The target is the ribosomal processing cysteine protease Prp from Peptoniphilus.

Target sequence: MTEIVFFSSNNIFLGFEAKGHAYADNDSEEIVCAGISALTQTFYFSLLELLNFDESDIYDKQTDGYLMIRVNRKLADNEKVQLLFNSLKLGLDLIRMQFSENLKIEIQEVQND

Starting nanobody, numbered sequentially along its chain: QVQLQESGGGLVQPGGSLRLSCAASGLTIINNIVSWYRQAPGKERELVATTAGDNSYLQYADSVKGRFTISRDNAKNTVSLQMNSLKPEDTAVYYCNLYELGPFRFPKYWGQGTQVTVSS

Modelled complex:
Amino acid sequence: MTEIVFFSSNNIFLGFEAKGHAYADNDSEEIVCAGISALTQTFYFSLLELLNFDESDIYDKQTDGYLMIRVNRKLADNEKVQLLFNSLKLGLDLIRMQFSENLKIEIQEVQND
Amino acid sequence: QVQLQESGGGLVQPGGSLRLSCAASGLTIINNIVSWYRQAPGKERELVATTAGDNSYLQYADSVKGRFTISRDNAKNTVSLQMNSLKPEDTAVYYCNLYELGPFRFPKYWGQGTQVTVSS
């Protein structure tokens, strides 16, 4: 089971966090893990390669079974950045529709101060 | 342990050429994203060129398009940056950067940098 939480403030996505542990238990977990990795990596590298962000503009934390990516409100409050966040969530929702036992997606409202 | 070592920097006159090389050890470059960045004194670091997917993805900064070519040699585990028609504004420390792609994780590695100076 992978759990993904999107951080939002006043309808602006600011980041996400992904938690997963037992990656190679079965073929379904492997498929879901590959899909999540492709979508989250595409999101991160789109910021760098397509929107010309520097890595110092992006907060990321990566430990065993954990990934967190966050962008400050000023940079996140951008039509192209929000499109990338919504595309990421759409892709994850499409995976969840076929693998509902392997992926949980939530939105958490945060106060940006 | 992953290490990146740049080489090929130096002093060159405007209009000249240099070829930078980045040798990787501790992993293979074939499944990873490799980029060149540069940082001039008093400026922010900027992306110069990226290669991924056995060159199926190539990206260049607008300021270097048509002058610089990134290439990879998977057998030698190296990435090169051919720099032609060099200008004084290309003067910077050039860094090799690698992202190791894997499930849930894409750790990054940096080389120590190599100085390129374009001056008459």

All structures and binding outcomes here are computed predictions, with no affinity measurements behind them.

## Mutant 1: F106L/K108R

F106L/K108R sharply reduces predicted binding. In the parent sequence, initially the starting nanobody, Phe106 of CDR3 lies against the target's Gln41, Tyr44, Gln62 and Leu67, while nearby Lys108 forms a salt bridge with target Glu55. The mutant cannot be placed reliably on the target. Arginine keeps the positive charge, so losing the broad aromatic ring is the likelier cause, although neither mutation is tested alone.

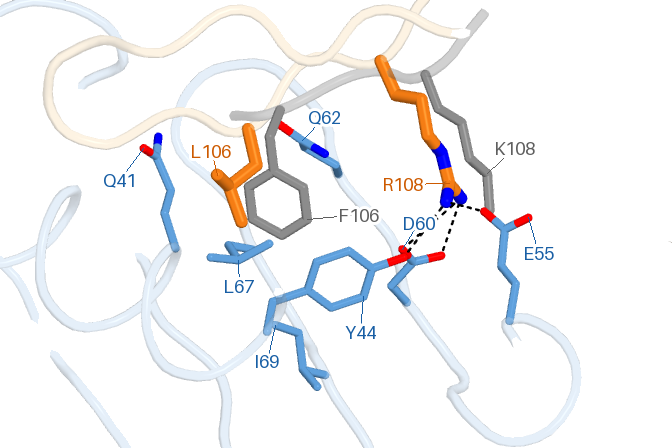
F106L/K108R near target Tyr44, Glu55, Gln62 and Leu67, with old side chains gray, new ones orange and target residues blue. Dashes in these pictures mark polar contacts in a single prediction; a bond that most other predictions lack is treated as absent in the text.

## Mutant 2: I33F/G102R

With I33F/G102R, predicted binding is improved. In CDR1, Ile33 touches target Phe45, and the larger Phe33 reaches Glu49 as well. In CDR3, Arg102 keeps the hydrogen bond that glycine makes to target Gln41, as a backbone bond need not depend on the side chain. The binder's Tyr57 also gains a hydrogen bond to Glu49. Better coverage of this helix may explain the gain, and both mutations enter the parent sequence.

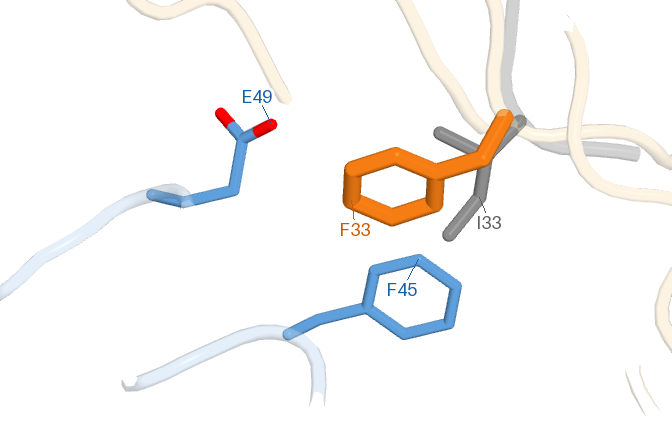
I33F beside target Phe45 and Glu49.

## Mutant 3: Y99F/F106H

Predicted binding is greatly reduced by Y99F/F106H. The parent's Tyr99, in CDR3, rests against target Tyr44, Phe45 and Leu48 and hydrogen-bonds to Tyr44. Phenylalanine lacks the hydroxyl for that bond, while histidine at 106 offers a smaller, more polar ring to a partly hydrophobic surface. Either could matter, and no dependable complex emerges to tell them apart.

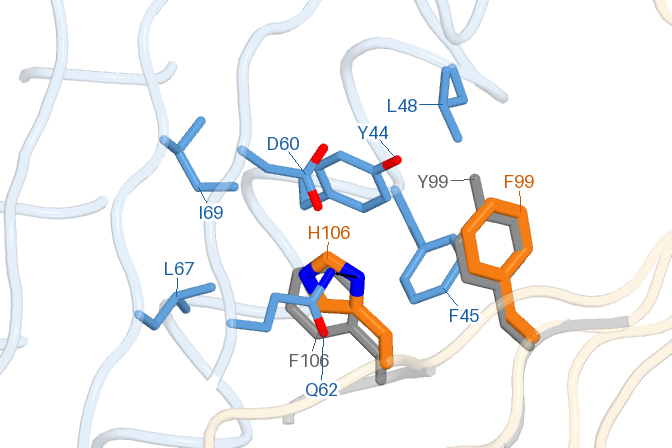
Y99F/F106H with target Tyr44, Phe45, Leu48 and Leu67.

## Mutant 4: F33V/Y57F/N97K/F104Y

F33V/Y57F/N97K/F104Y improves predicted binding. At the base of CDR3, Asn97 has no lasting target contact, whereas Lys97 forms a salt bridge with Glu55. Tyr104 keeps phenylalanine's contacts with target Cys33, Ile36 and Ser37 and adds a hydrogen bond to Thr2. In CDR2, Phe57 trades a hydrogen bond to target Glu49 for contact with Leu50, and the smaller Val33 still touches target Phe45 but leaves Glu49.

The binder's framework Arg45 loses its salt bridges to target Asp54 and Glu55, while Lys108 gains a hydrogen bond to target Tyr44. The interface seems to lean more on CDR3, though no single mutation can take the credit. All four are carried forward.

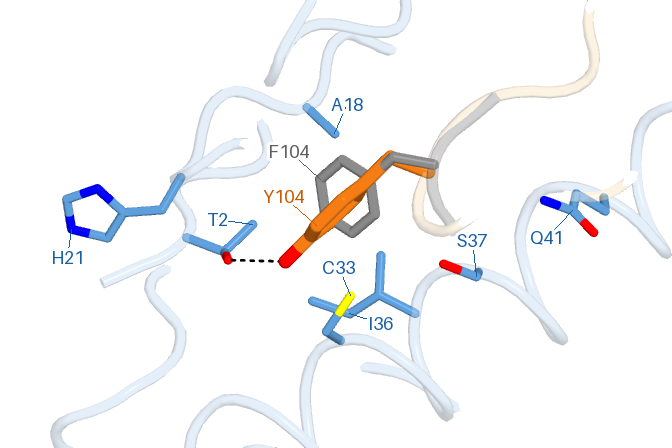
F104Y among target Thr2, Cys33, Ile36 and Ser37.

## Mutant 5: Y99R/Y104F

For Y99R/Y104F, predicted binding is much reduced. Arginine puts a flexible, charged chain where Tyr99 meets target Phe45, and Phe104 lacks the hydroxyl that bonds to target Thr2. The model finds no trustworthy binding arrangement. Since earlier parents form a complex with Phe104, the change at 99 is the stronger suspect.

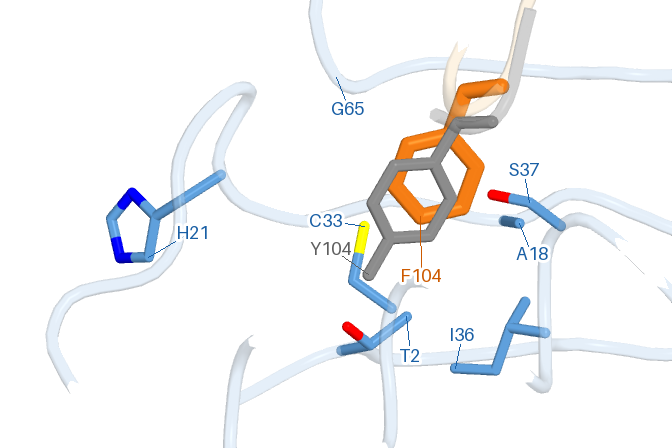
Y104F near target Thr2, Cys33, Ile36 and Ser37.

## Mutant 6: V33Y/Y99N/R102T/R105Q

V33Y/Y99N/R102T/R105Q leaves predicted binding strongly reduced. Tyr33 adds a hydrogen bond to target Glu49, Asn99 still touches Phe45, and Thr102 keeps the backbone bond to Gln41. In CDR3, Gln105 exchanges arginine's salt bridge with target Asp64 for hydrogen bonds to the backbone of Thr63 and Tyr66.

Elsewhere, the binder's Phe57 leaves target Leu50 and Lys108 loses its bond to Tyr44. The new polar contacts may not repay the loss of an aromatic ring and two positive charges.

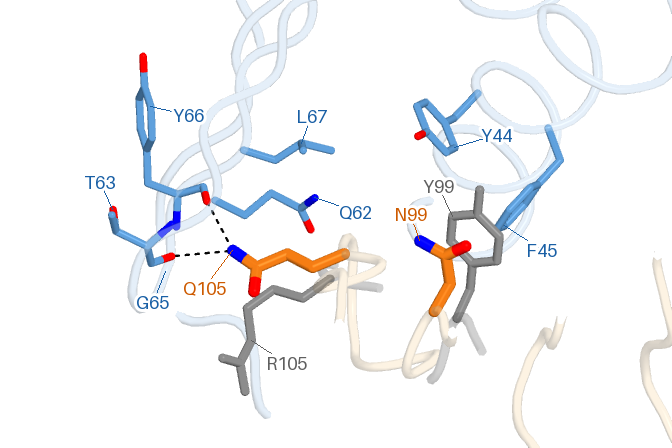
R105Q/Y99N with target Phe45, Thr63 and Tyr66.

## Mutant 7: V33L/Y99R/Y104F

Predicted binding is again heavily reduced with V33L/Y99R/Y104F. This is mutant 5 with a longer aliphatic side chain at 33, facing target Phe45. Leucine does not restore a reliable complex, but that says little about leucine itself, because the other two mutations already give this result without it.

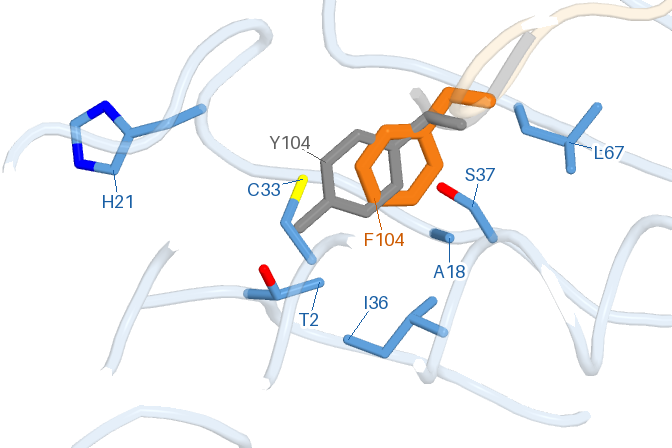
Y104F with target Thr2, Ala18, Ile36 and Ser37.

## Mutant 8: I30S/L101V/Y104F/F106L

I30S/L101V/Y104F/F106L brings a large reduction in predicted binding. Ile30 in CDR1 has no persistent target contact, but the other mutations trim CDR3 side chains that do. Leu101 touches target Phe45, Tyr104 bonds to Thr2, and Phe106 covers a patch that includes Tyr44, Leu67 and Ile69. Smaller replacements probably fit these surfaces less closely, although the mutant's placement is too uncertain to show it.

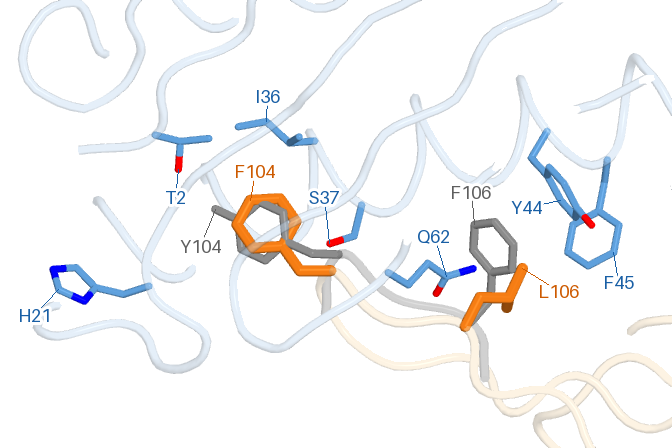
Y104F/F106L near target Thr2, Ile36, Tyr44 and Gln62.

## Mutant 9: V33I/S35P/Y104T/F106I

With V33I/S35P/Y104T/F106I, predicted binding is steeply reduced. Ile33 restores the starting residue beside target Phe45. The binder's Ser35 only grazes target Glu49, but proline there could disturb the nanobody's own strand. Threonine and isoleucine replace the rings that meet target Ile36 and Tyr44, respectively, with short, branched chains. No credible complex is predicted, and both folding and fit may be involved.

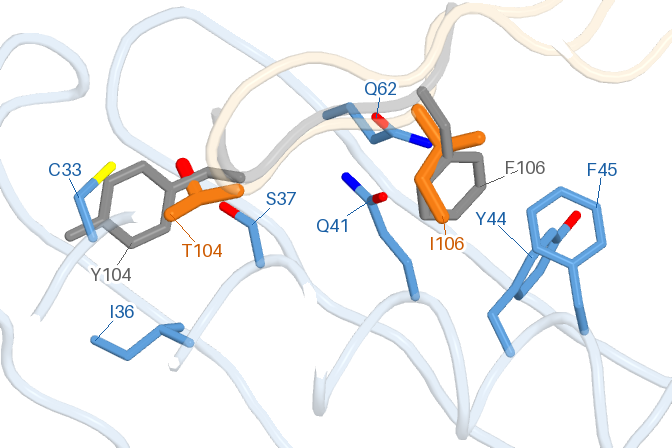
F106I/Y104T with target Ile36, Ser37, Tyr44 and Gln62.

## Mutant 10: V33R/F57Y/Y99R/Y104F

V33R/F57Y/Y99R/Y104F greatly reduces predicted binding. Arg33 leaves target Phe45 and forms salt bridges with Glu49 and Glu55, while Arg99 pairs with Glu55 and Asp60. Tyr57 gives up target Leu50 and hydrogen-bonds to Asn52 and the Leu48 backbone. Phe104 loses target Thr2 and Ile36.

The whole binder shifts, and its Thr50 and Gln59 lose their bonds to target Glu49. Salt bridges on an exposed surface compete with water, and here they apparently cannot replace the original fit.

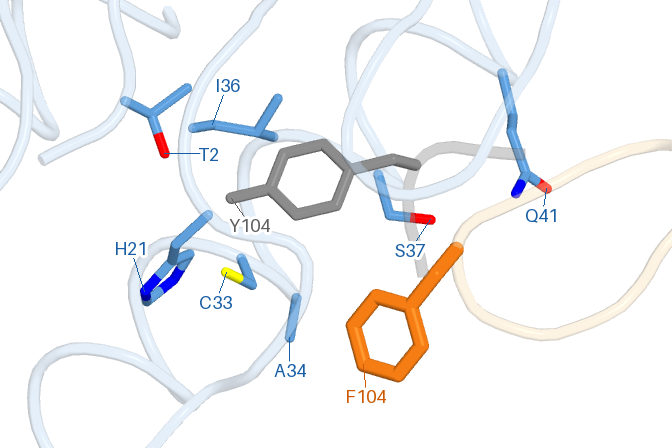
Y104F beside target Thr2, Cys33, Ala34 and Ser37.

## Mutant 11: V33G/R102Y/R105L/K108L

Predicted binding is severely reduced in V33G/R102Y/R105L/K108L. Glycine removes the side chain touching target Phe45, and the other mutations strip three positive charges from CDR3. In the parent, Arg105 pairs with target Asp64, and Lys108 with Glu55 and Asp60. Neutral replacements plausibly suit this acidic surface poorly, though there is no reliable complex in which to check.

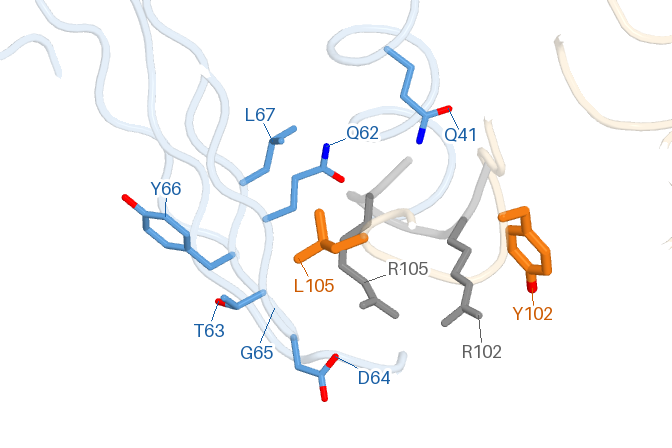
R105L/R102Y laid onto the parent's pose, near target Gln41 and Asp64.

## Mutant 12: R105G/P107W/K108R

R105G/P107W/K108R gives improved predicted binding. Pro107 in CDR3 only brushes target Gln62, whereas tryptophan lays its broad ring against Gln62 and Thr63. Gly105 keeps the backbone bond to target Gln41 and gives up the Asp64 salt bridge, which the binder's Arg102 takes over. Arg108 preserves lysine's links to target Tyr44, Glu55 and Asp60, supporting the idea that Leu106 was the problem in mutant 1.

The loop also resettles: Tyr104 leaves target Cys33 and reaches Ala18, while Phe106 loses Gln41 and Leu67. Added surface contact with charge pairing preserved may explain the gain. All three mutations join the parent sequence.

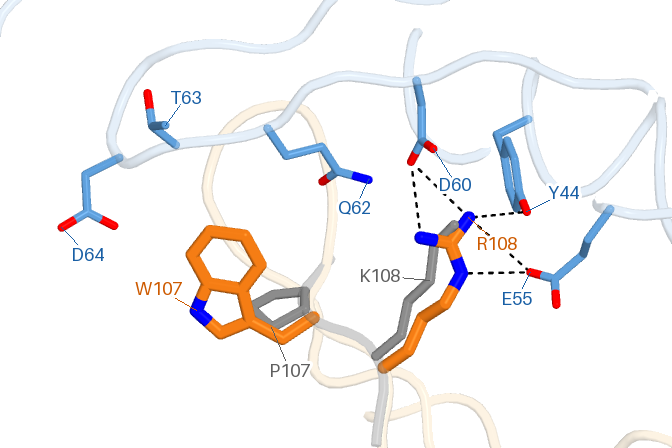
K108R/P107W with target Tyr44, Glu55, Asp60, Gln62 and Thr63.

## Mutant 13: L101Y/G105Y/W107R

L101Y/G105Y/W107R reduces predicted binding by a wide margin. Leu101 fits against target Gln41 and Phe45, and Gly105 holds Gln41 through its backbone, so tyrosines could crowd this stretch. Arginine also removes the ring lying on target Gln62 and Thr63. These remain guesses without a dependable complex, particularly as earlier parents accommodate a large residue at 105.

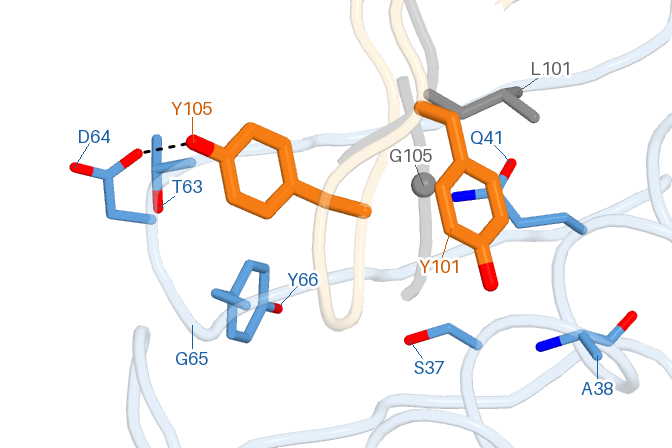
G105Y/L101Y near target Ser37, Gln41 and Asp64.

## Mutant 14: Y99S/Y104S/G105P

For Y99S/Y104S/G105P, the reduction in predicted binding is large. The parent's Tyr99 touches target Phe45 and bonds to Glu55, while Tyr104 nestles among Thr2, Ala18, Gly20, Ile36, Gly65 and Leu67. Serine keeps a hydroxyl but has neither the reach nor the bulk of tyrosine. Proline restricts the backbone and lacks an amide hydrogen, which could upset the bond to target Gln41. The mutant finds no convincing position on the target.

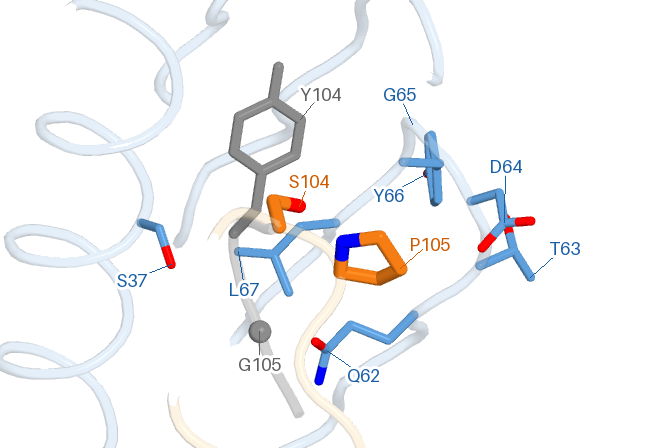
Y104S/G105P with target Ser37, Gly65 and Leu67.

## Mutant 15: T50R/Y104I/F106Y

Predicted binding is greatly reduced with T50R/Y104I/F106Y. In CDR2, Arg50 turns threonine's hydrogen bond with target Glu49 into a salt bridge. Tyr106 gains a bond to target Asp60 but leaves Phe45, and the binder's Arg108 loses its pairing with Glu55.

Ile104 retains the backbone bonds to target Ser37 and Thr40 and still touches Ile36 and Gly65, but loses the rest of tyrosine's pocket, including Thr2. That poorly filled pocket is a plausible cause, though it is not isolated.

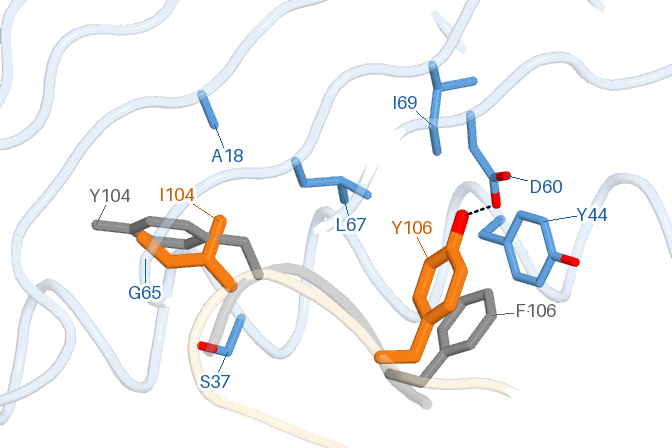
Y104I/F106Y near target Ser37, Tyr44, Asp60 and Gly65.

## Mutant 16: R102Q/P103T/R108N

R102Q/P103T/R108N sharply reduces predicted binding. Gln102 keeps the backbone bond to target Gln41 but loses the Asp64 salt bridge. The shorter, neutral Asn108 drops arginine's contacts with target Tyr44, Glu55 and Asp60. Between them in CDR3, Pro103 rests on target Cys33, whereas threonine only skims Ser37. Lost charge pairing and perhaps a looser loop would fit this outcome.

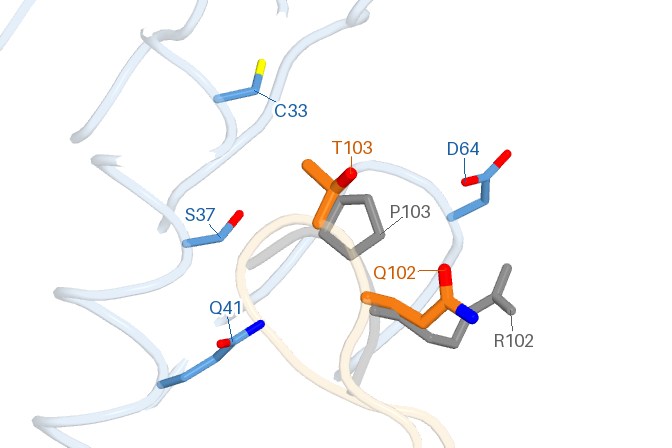
R102Q/P103T with target Cys33, Ser37, Gln41 and Asp64.

## Mutant 17: F57E/Y104N

With F57E/Y104N, predicted binding is much reduced. Glutamate replaces a ring lying on target Glu49 and Leu50, inviting repulsion from the former and offering little to the latter. Asparagine is probably too short and polar to fill the pocket occupied by Tyr104. No reliable complex is obtained, so their separate effects are unknown.

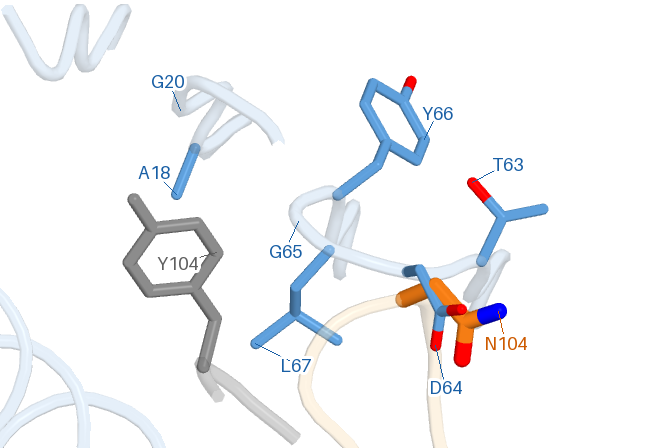
Y104N laid onto the parent's pose, near target Ala18, Gly20, Gly65 and Leu67.

## What the predictions favor

The best design is mutant 12, which differs from the start by I33V/Y57F/N97K/G102R/F104Y/R105G/P107W/K108R. Its interface is modelled with confidence, and its predicted binding is greatly improved over the starting nanobody.

Final sequence: QVQLQESGGGLVQPGGSLRLSCAASGLTIINNVVSWYRQAPGKERELVATTAGDNSFLQYADSVKGRFTISRDNAKNTVSLQMNSLKPEDTAVYYCKLYELRPYGFWRYWGQGTQVTVSS

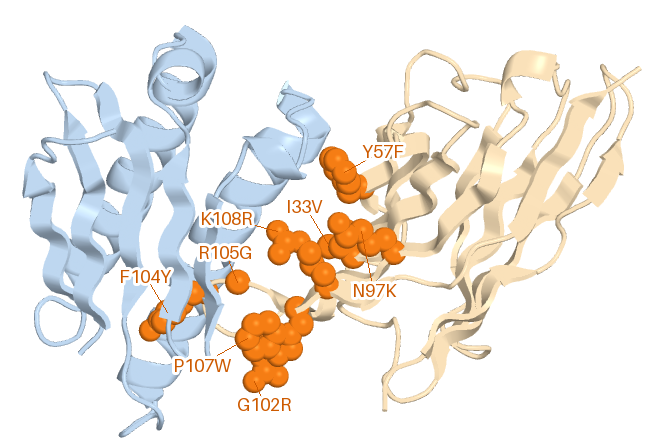
The final complex, with the target pale blue, the binder pale orange and side chains that differ from the start as orange spheres.

The predictions favor an interface carried mainly by aromatic residues in CDR3. Tyr104 fills the pocket around target Ala18 and Ile36 and bonds to Thr2, Tyr99 meets Phe45, Phe106 covers Tyr44 and Phe45, and Trp107 lies on Gln62 and Thr63. The loop's backbone adds bonds to target Ser37, Thr40, Gln41 and Gln62.

Around this core, they favor positive side chains facing the target's acids: Lys97 at Glu55, Arg102 at Asp64, and lysine or arginine at 108 by Glu55 and Asp60. Hydrophobic residues at binder positions 33 and 101 suit target Phe45, while Thr50 and Phe57 hold the region around Glu49.

They argue against replacing Tyr99 or Phe106, shrinking the ring at 104, neutralizing 102 and 108, placing an acid at 57, or trading a close fit for extra polar bonds. Every mutant combines several mutations, so these preferences are patterns across designs rather than established effects of single residues.